# Editing a minibinder against ZapE

The target is cell division protein ZapE.

Target sequence: MESLSESISRLPFGQADKSAEIADRVLGDPLVAKLRERYPELDERVLRLNMNRLYQMTTEYRNCRSCPGLDACPNDLQGHSTGINCEQVNGRWQIHDYKTACTKWTAFEQQERIRRRVTSLYVDEKALGEHYDEEEMLRLDPNRAVAVDRLQEYVQTAIREGLPKRGLYLQGDFGTGKTYMAGYLLQKLAKVGFTGVIVYMPEFVEDAKALMFEPQKLKETITLMKDADLLVFDDIGAENLTPWVRDHVLGAILNHRMNRKPTFYTSNHDLDDLEKHFSFTHKEGEEMHKGQRLMDRVRPFVDVVHVRGRNHRGSRN

Starting binder: MKVKIKVKTPKEMLEVLKRFREARRKGLVLRNSKGEPIPGEVSFYDEEKKEWIPLAEPEEEKK

Co-folded model of the target and the binder:
């Protein structure tokens, strides 16, 4: 029975000639010459038996010299090149190939590990997965400078002393970049190993209301929010709360986190307006007291950071 | 009474803010020509408006 190799060598003219031409080119490659210098006992017979491995190594070396980028990588395994290792077993030389990650692949994998530490719920993941740049934030709006400084200080404190128990309350008008700043914070701390969750409150609350009589379906999400190193409530105060969601979802999460793990907020509302929101605008009675009790889990555990926009001062729209 | 530090680019702005943050952490203060402590103020130049704009400060505490 002929081997596949023998069957291929008997194919029509052109393929046999091309195979011999390719083999001669590979054997003349400087990388193969270096391999033979390192292992002078490798004879041409062993090299020819392993021509496919040698071809792959030499081809991928040339591919990487003219690298078209990771997305268009022409190598057998994206972001990797083929190397050759030789060893002697039972008096016979064996050639083994191995894959080596390139610097672009290594950087991609590191970014993916960082990205996986951050979970977004109802927030555009593209905004959270991009590389954040402090200069770009200030170029877009220099009035962000105080807020950016507070974010950098928070990150440096967390690196130096561990994660604080207090969070930040990013207060500002629509369009001032609060969500982007929260994403910056989460990504910077994910780089040093902290996990984070950001949740867009208006949509989360609607889903939580729909599951009022099926609370087990919320359990994994609530556990994720309780257990994350950092939790961001994005656009809090804009949601259409019910007493059940306030008391049994928000209350449970904040009660678990207060004085243990930092919680962060982005909001158009100051803390007094947020309290009114949690009280359903009641100024007395049971709902007012329940709103105040929830705020007791917020006010002592945040520092307010005013996020200003140079184009929004005095704007009605 | 305040010393104003003027910056024109985001890179300069970040550098000045970093220096203020490090000074606050170390308890260091800005001093006038007489060696007396003074508060610092940072301003940036808005090329579109052609004017110096102070950086936003935290809201003053109420009495």
């Amino acid at each position: 029975m002929e081997s596949l190799s023998e069957s291929i060598s008997r194919l029509p003219f052109g393929q046999a000639d091309k195979s011999a031409e390719i083999a001669d080119r590979v054997l003349g490659d400087p990388l193969v010459a270096k391999l033979r210098e390192r292992y002078p006992e490798l004879d041409e017979r062993v090299l020819r038996l392993n021509m496919n491995r040698l071809y792959q190594m030499t081809t991928e070396y040339r591919n990487c010299r003219s690298c078209p980028g990771l997305d268009a990588c022409p190598n057998d395994l994206q972001g990797h090149s083929t190397g050759i290792n030789c060893e002697q077993v039972n008096g016979r030389w064996q050639i083994h190939d191995y894959k080596t990650a390139c610097t672009k692949w290594t950087a991609f994998e590191q970014q993916e590990r960082i990205r996986r530490r951050v979970t977004s719920l109802y927030v555009d993941e593209k905004a959270l997965g991009e590389h954040y740049d402090e200069e770009e934030m200030l170029r877009l709006d220099p009035n962000r400078a105080v807020a950016v400084d507070r974010l950098q200080e928070y990150v440096q404190t967390a690196i130096r002393e561990g994660l604080p128990k207090r969070g930040l309350y990013l207060q500002g008008d629509f369009g001032t970049g609060k969500t982007y700043m929260a994403g910056y914070l989460l990504q910077k701390l994910a780089k040093v190993g902290f996990t984070g969750v950001i949740v867009y409150m208006p949509e989360f609350v609607e889903d939580a209301k729909a599951l009022m009589f099926e609370p087990q379906k919320l359990k994994e999400t609530i556990t994720l929010m309780k257990d994350a190193d950092l939790l961001v409530f994005d656009d809090i105060g804009a949601e259409n709360l019910t007493p059940w969601v306030r008391d049994h979802v928000l209350g449970a999460i904040l009660n678990h986190r207060m004085n243990r793990k930092p919680t962060f907020y982005t909001s158009n509302h100051d803390l007094d307006d947020l309290e009114k929101h949690f009280s359903f605008t009641h100024k007395e009675g049971e709902e007012m007291h329940k709103g105040q009790r929830l705020m007791d889990r917020v006010r002592p555990f945040v520092d307010v950071v005013h996020v200003r926009g140079r184009n929004h001062r005095g704007s009605r729209n | 009474m305040k010393v104003k530090i003027k910056v024109k680019t985001p890179k300069e702005m970040l550098e000045v803010l970093k220096r203020f943050r490090e000074a606050r952490r170390k308890g260091l203060v800005l001093r006038n020509s007489k060696g007396e402590p003074i508060p610092g103020e940072v301003s940036f130049y808005d090329e579109e408006k052609k004017e110096w704009i102070p950086l936003a400060e935290p809201e003053e505490e109420k009495k």

All structures here are predicted, and every binding outcome is computed from them rather than measured.

## The binder's strand 3, loops and helix 1

Q: What does A to M at position 56, in the binder's strand 3, do? The starting design has no reliable placement on the target, so A56 has no known partners.

A: Predicted binding is essentially unchanged. M56 only grazes target V146, apparently too little to anchor the binder. The starting design remains the current lead.

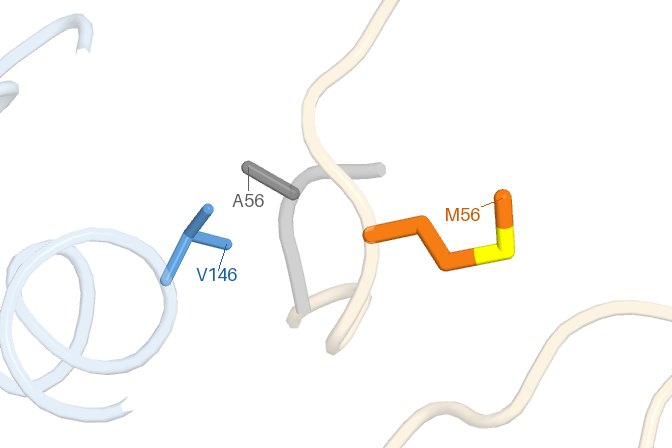
A to M at position 56 near target V146, with the old binder laid onto the new pose, the old side chain gray, the new one orange and the target residue blue. Each close-up shows one of several predicted models, with close polar atoms joined by dashes; the text follows the consensus of the predictions, so the two can differ.

Q: What about E to R at position 48, reversing the charge of a binder loop residue with no known contacts?

A: Predicted binding stays about the same, and the edit is dropped. The binder still lacks a dependable pose, so there are no contacts to interpret.

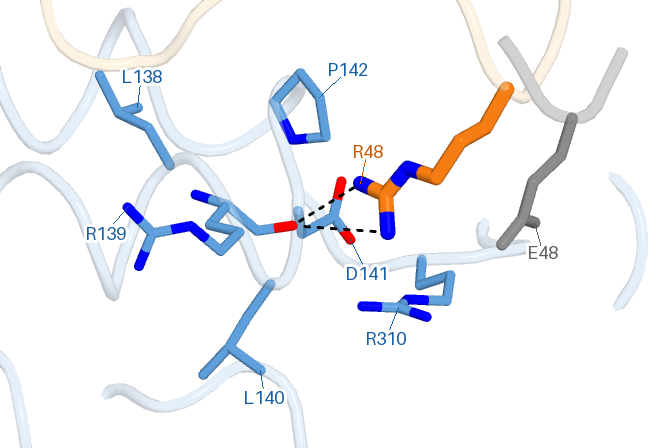
E to R at position 48, with target residues L138 to P142 and R310.

Q: How does the binder fare with M to S at position 13 and R to D at position 21, both in helix 1 and without established partners?

A: This variant is predicted to impair binding. Its placement is uncertain too, so contacts cannot explain the loss. Serine and aspartate generally favor helices less than the residues they replace, which may contribute.

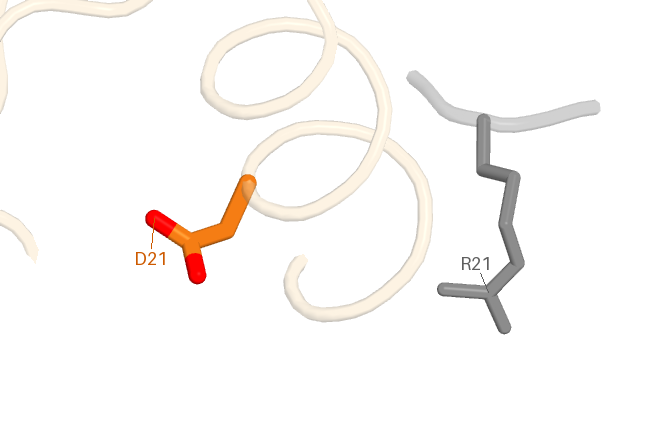
R to D at position 21, with the old binder laid onto the new pose and no target residue close enough to draw.

Q: What follows from L to Y at position 14 in helix 1 and P to V at position 58 in a loop? Neither original residue can be placed against the target.

A: Predicted binding is reduced, and the starting design stays. No trustworthy pose emerges to show why, or which edit is responsible.

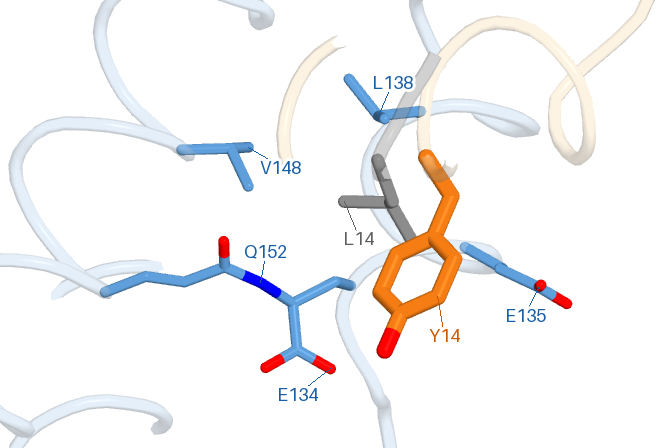
L to Y at position 14, with target E134, E135, L138, V148 and Q152.

Q: What happens with M to L at position 13, L to V at position 55 and E to M at position 61? These lie in helix 1, strand 3 and a loop, again without known contacts.

A: The result is a large predicted gain, and this variant becomes the current lead. The binder now has a defined pose: its L13 rests against target L138 and A145, and its V55 against target P142, N143 and A145. Binder M61 makes no lasting contact. The two aliphatic side chains plausibly suit this largely nonpolar patch, though no single edit can be credited.

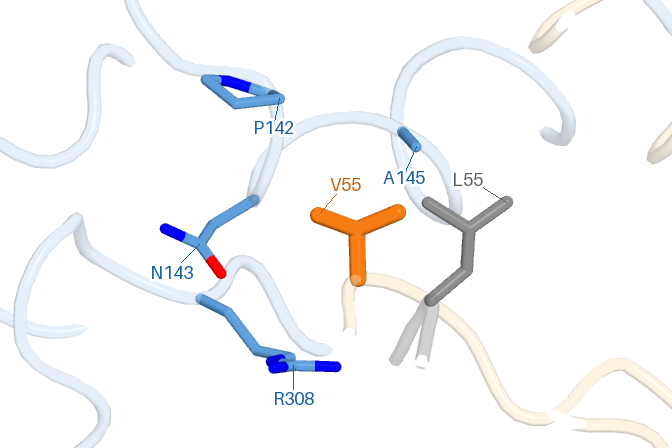
L to V at position 55, with target P142, N143, A145 and R308.

## Around target A145 and D149, and the binder's periphery

Q: What comes of L to I at position 17 and R to F at position 21? Binder L17 lies against target A145 and D149, while binder R21 forms a salt bridge with D149 and touches target E153.

A: Predicted binding is greatly reduced. Binder I17 keeps the same partners, F21 meets target V146 and D149, and the pose shifts. Binder L13 now reaches target P142, and binder R25 pairs with target E153, but these do not compensate. Placing an uncharged ring beside an acidic residue at the expense of a salt bridge is a likely cause, although isoleucine may also suit the helix less.

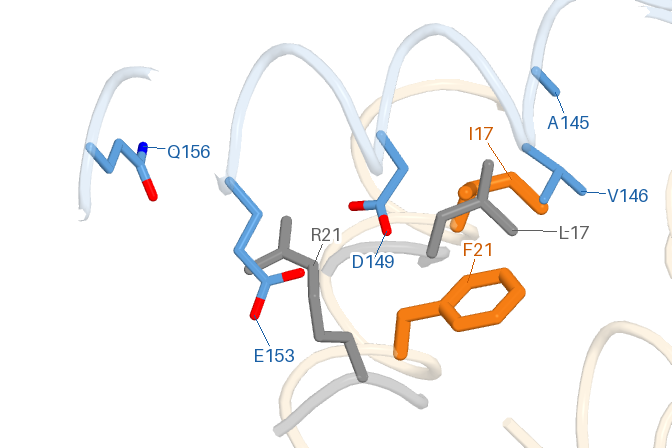
R to F at position 21 and L to I at position 17, with target A145, V146, D149, E153 and Q156.

Q: And L to P at position 30, V to Y at position 55 and A to F at position 56? Binder L30, in a loop, has no stable partner, V55 sits against target P142, N143 and A145, and binder A56 brushes target V146.

A: This brings a large predicted loss. The binder shifts, with its Y55 on target A145 and V146 and its F56 on V146. Position 55 no longer meets target P142 or N143, suggesting that the rings are too bulky for the earlier fit. The proline could also distort its loop.

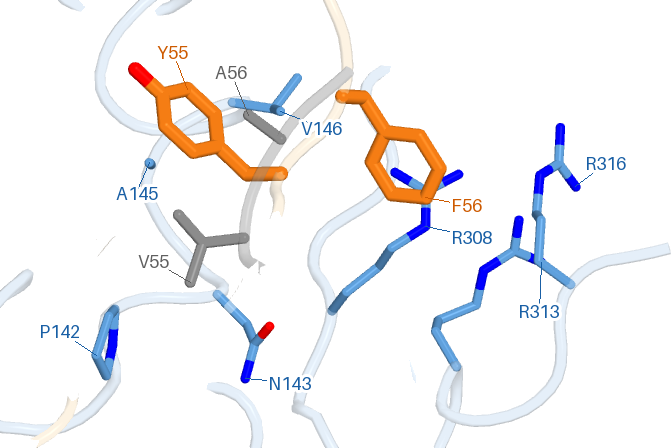
V to Y at position 55 and A to F at position 56, with target residues including P142, N143, A145 and V146.

Q: What is the effect of I to K at position 5, L to F at position 17 and K to R at position 63? Binder I5, in strand 1, makes no consistent contact, L17 touches target A145 and D149, and binder K63 skims target V304.

A: The variant is predicted to impair binding severely. It can no longer be placed reliably, so any reason is tentative. A rigid ring at position 17 might crowd the interface, or lysine in strand 1 might unsettle the binder's fold.

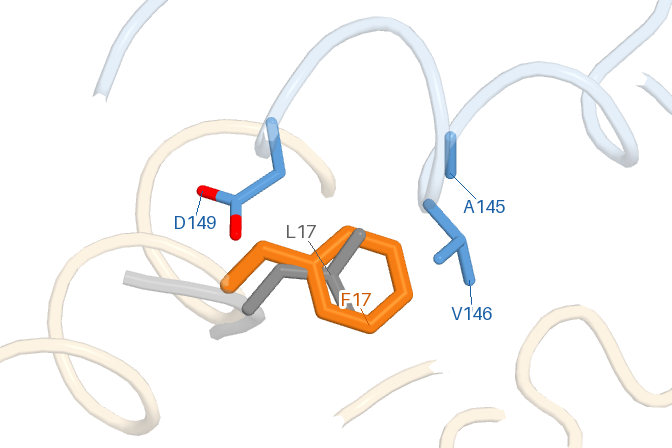
L to F at position 17, with target A145, V146 and D149.

Q: How about L to M at position 17 with S to F at position 43? Binder L17 contacts target A145 and D149, while binder S43, in strand 2, has no regular target partner.

A: Predicted binding is improved, and both edits enter the current lead. M17 keeps leucine's partners and adds target V146. Elsewhere, binder L13 gains target P142, binder R21 settles against target D149, and binder R24 forms a salt bridge with target E153. Flexible, unbranched methionine may help the helix seat itself. Binder F43 still makes no lasting contact, but could help indirectly.

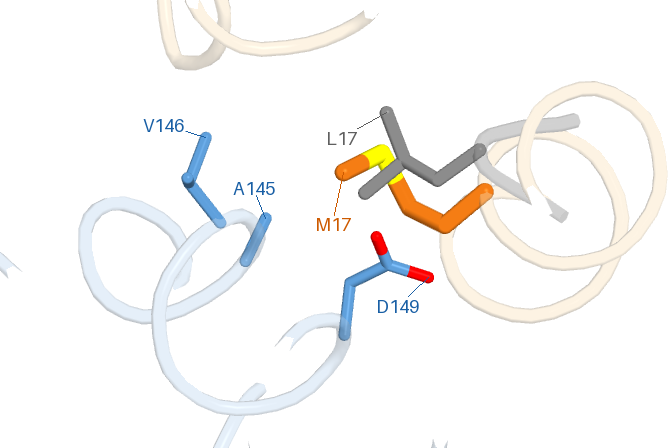
L to M at position 17, with target A145, V146 and D149.

Q: What does L to E at position 28 do, at a binder loop site with no persistent target contact?

A: It is predicted to improve binding and is carried forward. E28 has no steady partner either, so contacts do not explain the gain. A charged side chain may simply suit this loop better than a greasy one.

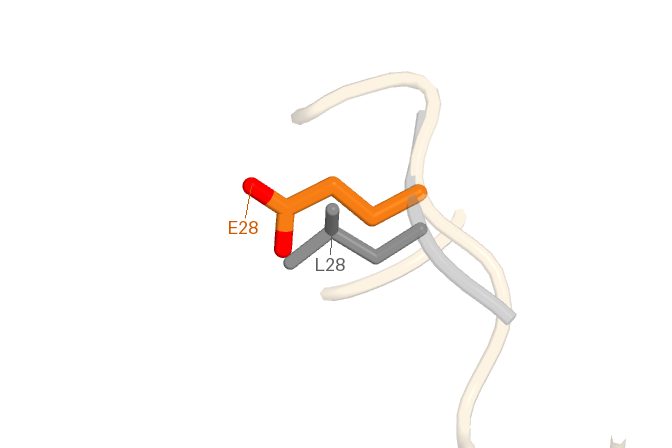
L to E at position 28, with no target residue near enough to draw.

## Facing target V146 and L138

Q: What results from K to R at position 8, A to M at position 56 and E to D at position 57? Binder K8, in a loop, has no stable contact, A56 grazes target V146, and binder E57 lightly touches target R308 and R313.

A: There is a large predicted loss. Binder M56 presses on target A145 and V146, while binder R8 and D57 hold no partner. Binder M17 trades target V146 for L138 and V148, and binder M61 picks up V146. Binder L13 loses target A145, and binder R21 stops packing against target D149. M56 may displace its neighbors, and the shorter aspartate may fall short of the arginines, but this variant cannot separate those effects.

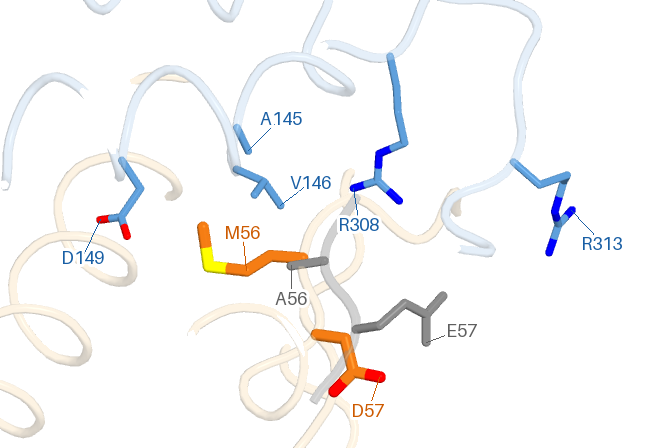
A to M at position 56 and E to D at position 57, with target A145, V146, D149, R308 and R313.

Q: What about L to Q at position 14 and E to Y at position 57? Binder L14 nestles against target E134, E135 and L138, and binder E57 just reaches target R308 and R313.

A: Predicted binding is sharply reduced. Binder Q14 only skims target E134, E135, L138 and Q152, binder P10 loses target E135, and binder Y57 leans on target R316. Polar glutamine probably cannot reproduce leucine's snug hydrophobic fit, though removing the charge at position 57 may also matter.

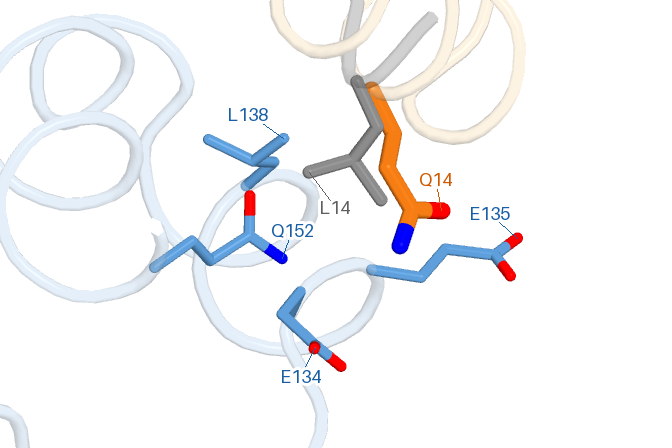
L to Q at position 14, with target E134, E135, L138 and Q152.

Q: How does V to K at position 3 combine with A to M at position 56? Binder V3 is a loop residue without regular target contact, and A56 brushes target V146.

A: The pair is predicted to impair binding. Binder K3 finds no partner, while M56 spreads over target A145, V146 and D149. Binder M17 moves from target V146 to V148, binder L13 loses target A145, and binder R21 no longer rests on target Q156. The pattern suggests that M56 competes with helix 1 for space.

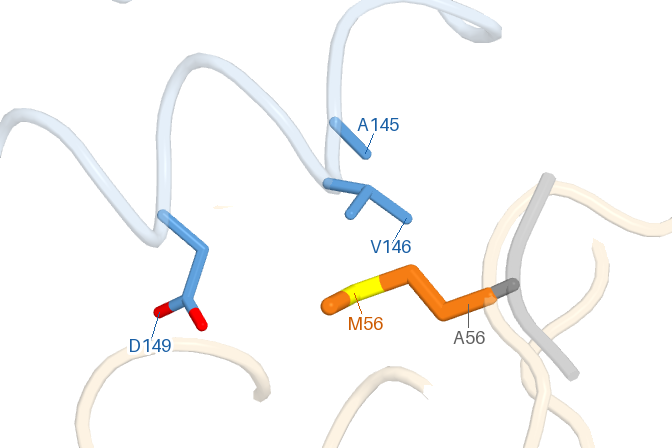
A to M at position 56, with target A145, V146 and D149.

Q: What does A to M at position 56 do alone in the current lead, where alanine has only glancing contact with target V146?

A: Predicted binding is reduced. M56 covers target A145, V146 and D149, the same residues that binder M17 uses, and M17 again swaps V146 for V148. Binder R21 loses its packing against target Q156, and binder E60 loses a backbone hydrogen bond with target R150. This edit is thus enough for a loss, probably through crowding. It may have been neutral in the starting design because there was no settled interface to disturb.

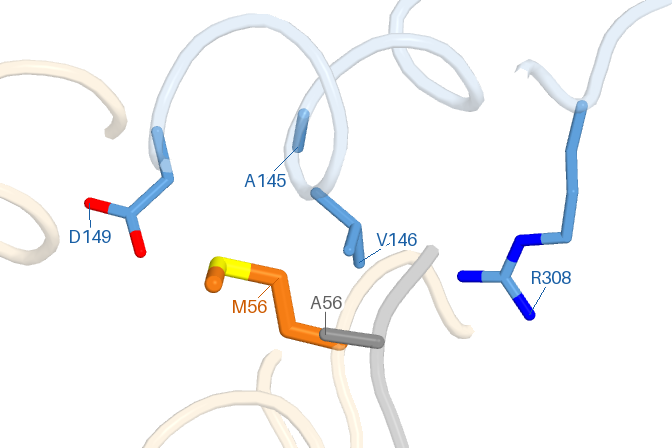
A to M at position 56, with target A145, V146, D149 and R308.

Q: What if P to G at position 39 accompanies A to M at position 56? Binder P39 sits in a loop with no lasting target contact, and A56 grazes target V146.

A: The outcome is a predicted loss. Binder G39 has no partner, and M56 lies on target A145 and D149. Binder M17, R21 and E60 change contacts just as they do with M56 alone, so methionine is the likelier cause.

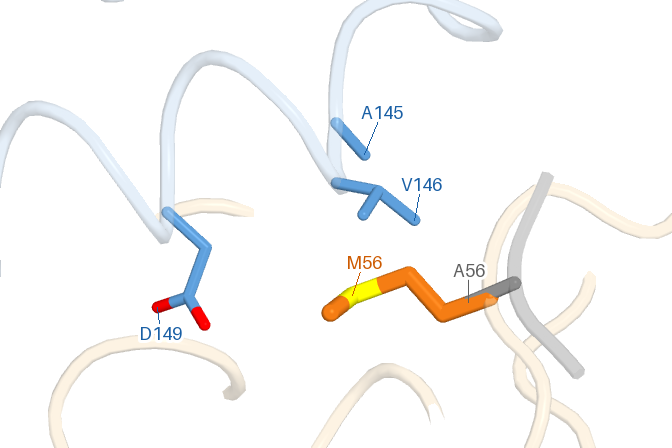
A to M at position 56, shown beside target A145, V146 and D149.

## The whole interface

The best design overall is the variant that adds L to E at position 28. It also carries L13, M17, F43, V55 and M61 from earlier edits. Its interface is confidently modelled, and its predicted binding is greatly improved over the start.

Final binder: MKVKIKVKTPKELLEVMKRFREARRKGEVLRNSKGEPIPGEVFFYDEEKKEWIPVAEPEEMKK

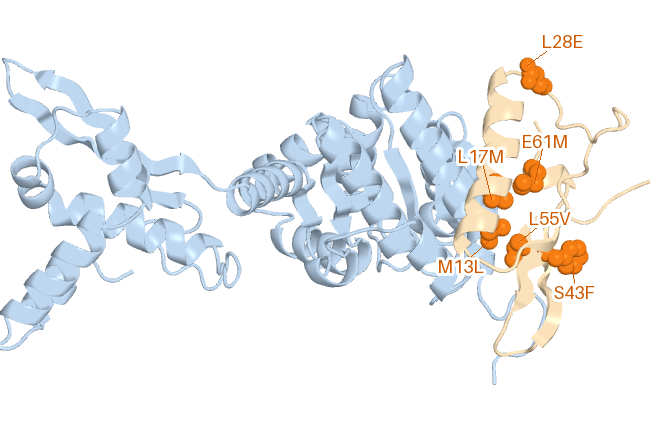
The final complex, with the target pale blue, the binder pale orange and side chains that differ from the start as orange spheres.

The predictions favor a binder whose helix 1 is nonpolar at one end and positively charged at the other. Binder P10, L13 and L14 gather around target L138, while binder M17 covers target A145, V146 and D149. Binder R21 forms a salt bridge with target D149 and hydrogen bonds with Q152 and Q156, and binder R24 pairs with target D149 and E153. The charge match is imperfect, since binder R24 and R25 lie near target R150 and R160, respectively.

Beside the helix, the hydrophobic binder residues F44 and V55 meet target P142. Acidic binder E60 touches target V146, pairs with R308 and makes a backbone hydrogen bond with R150. Away from the contacts, glutamate is favored over leucine at binder position 28.

The clearest thing to avoid is methionine at binder position 56, where small alanine appears to leave room for helix 1. With less certainty, because these edits come in combinations, the predictions also disfavor glutamine at position 14, isoleucine or phenylalanine at 17, loss of arginine at 21, and aromatic rings at 55 and 56.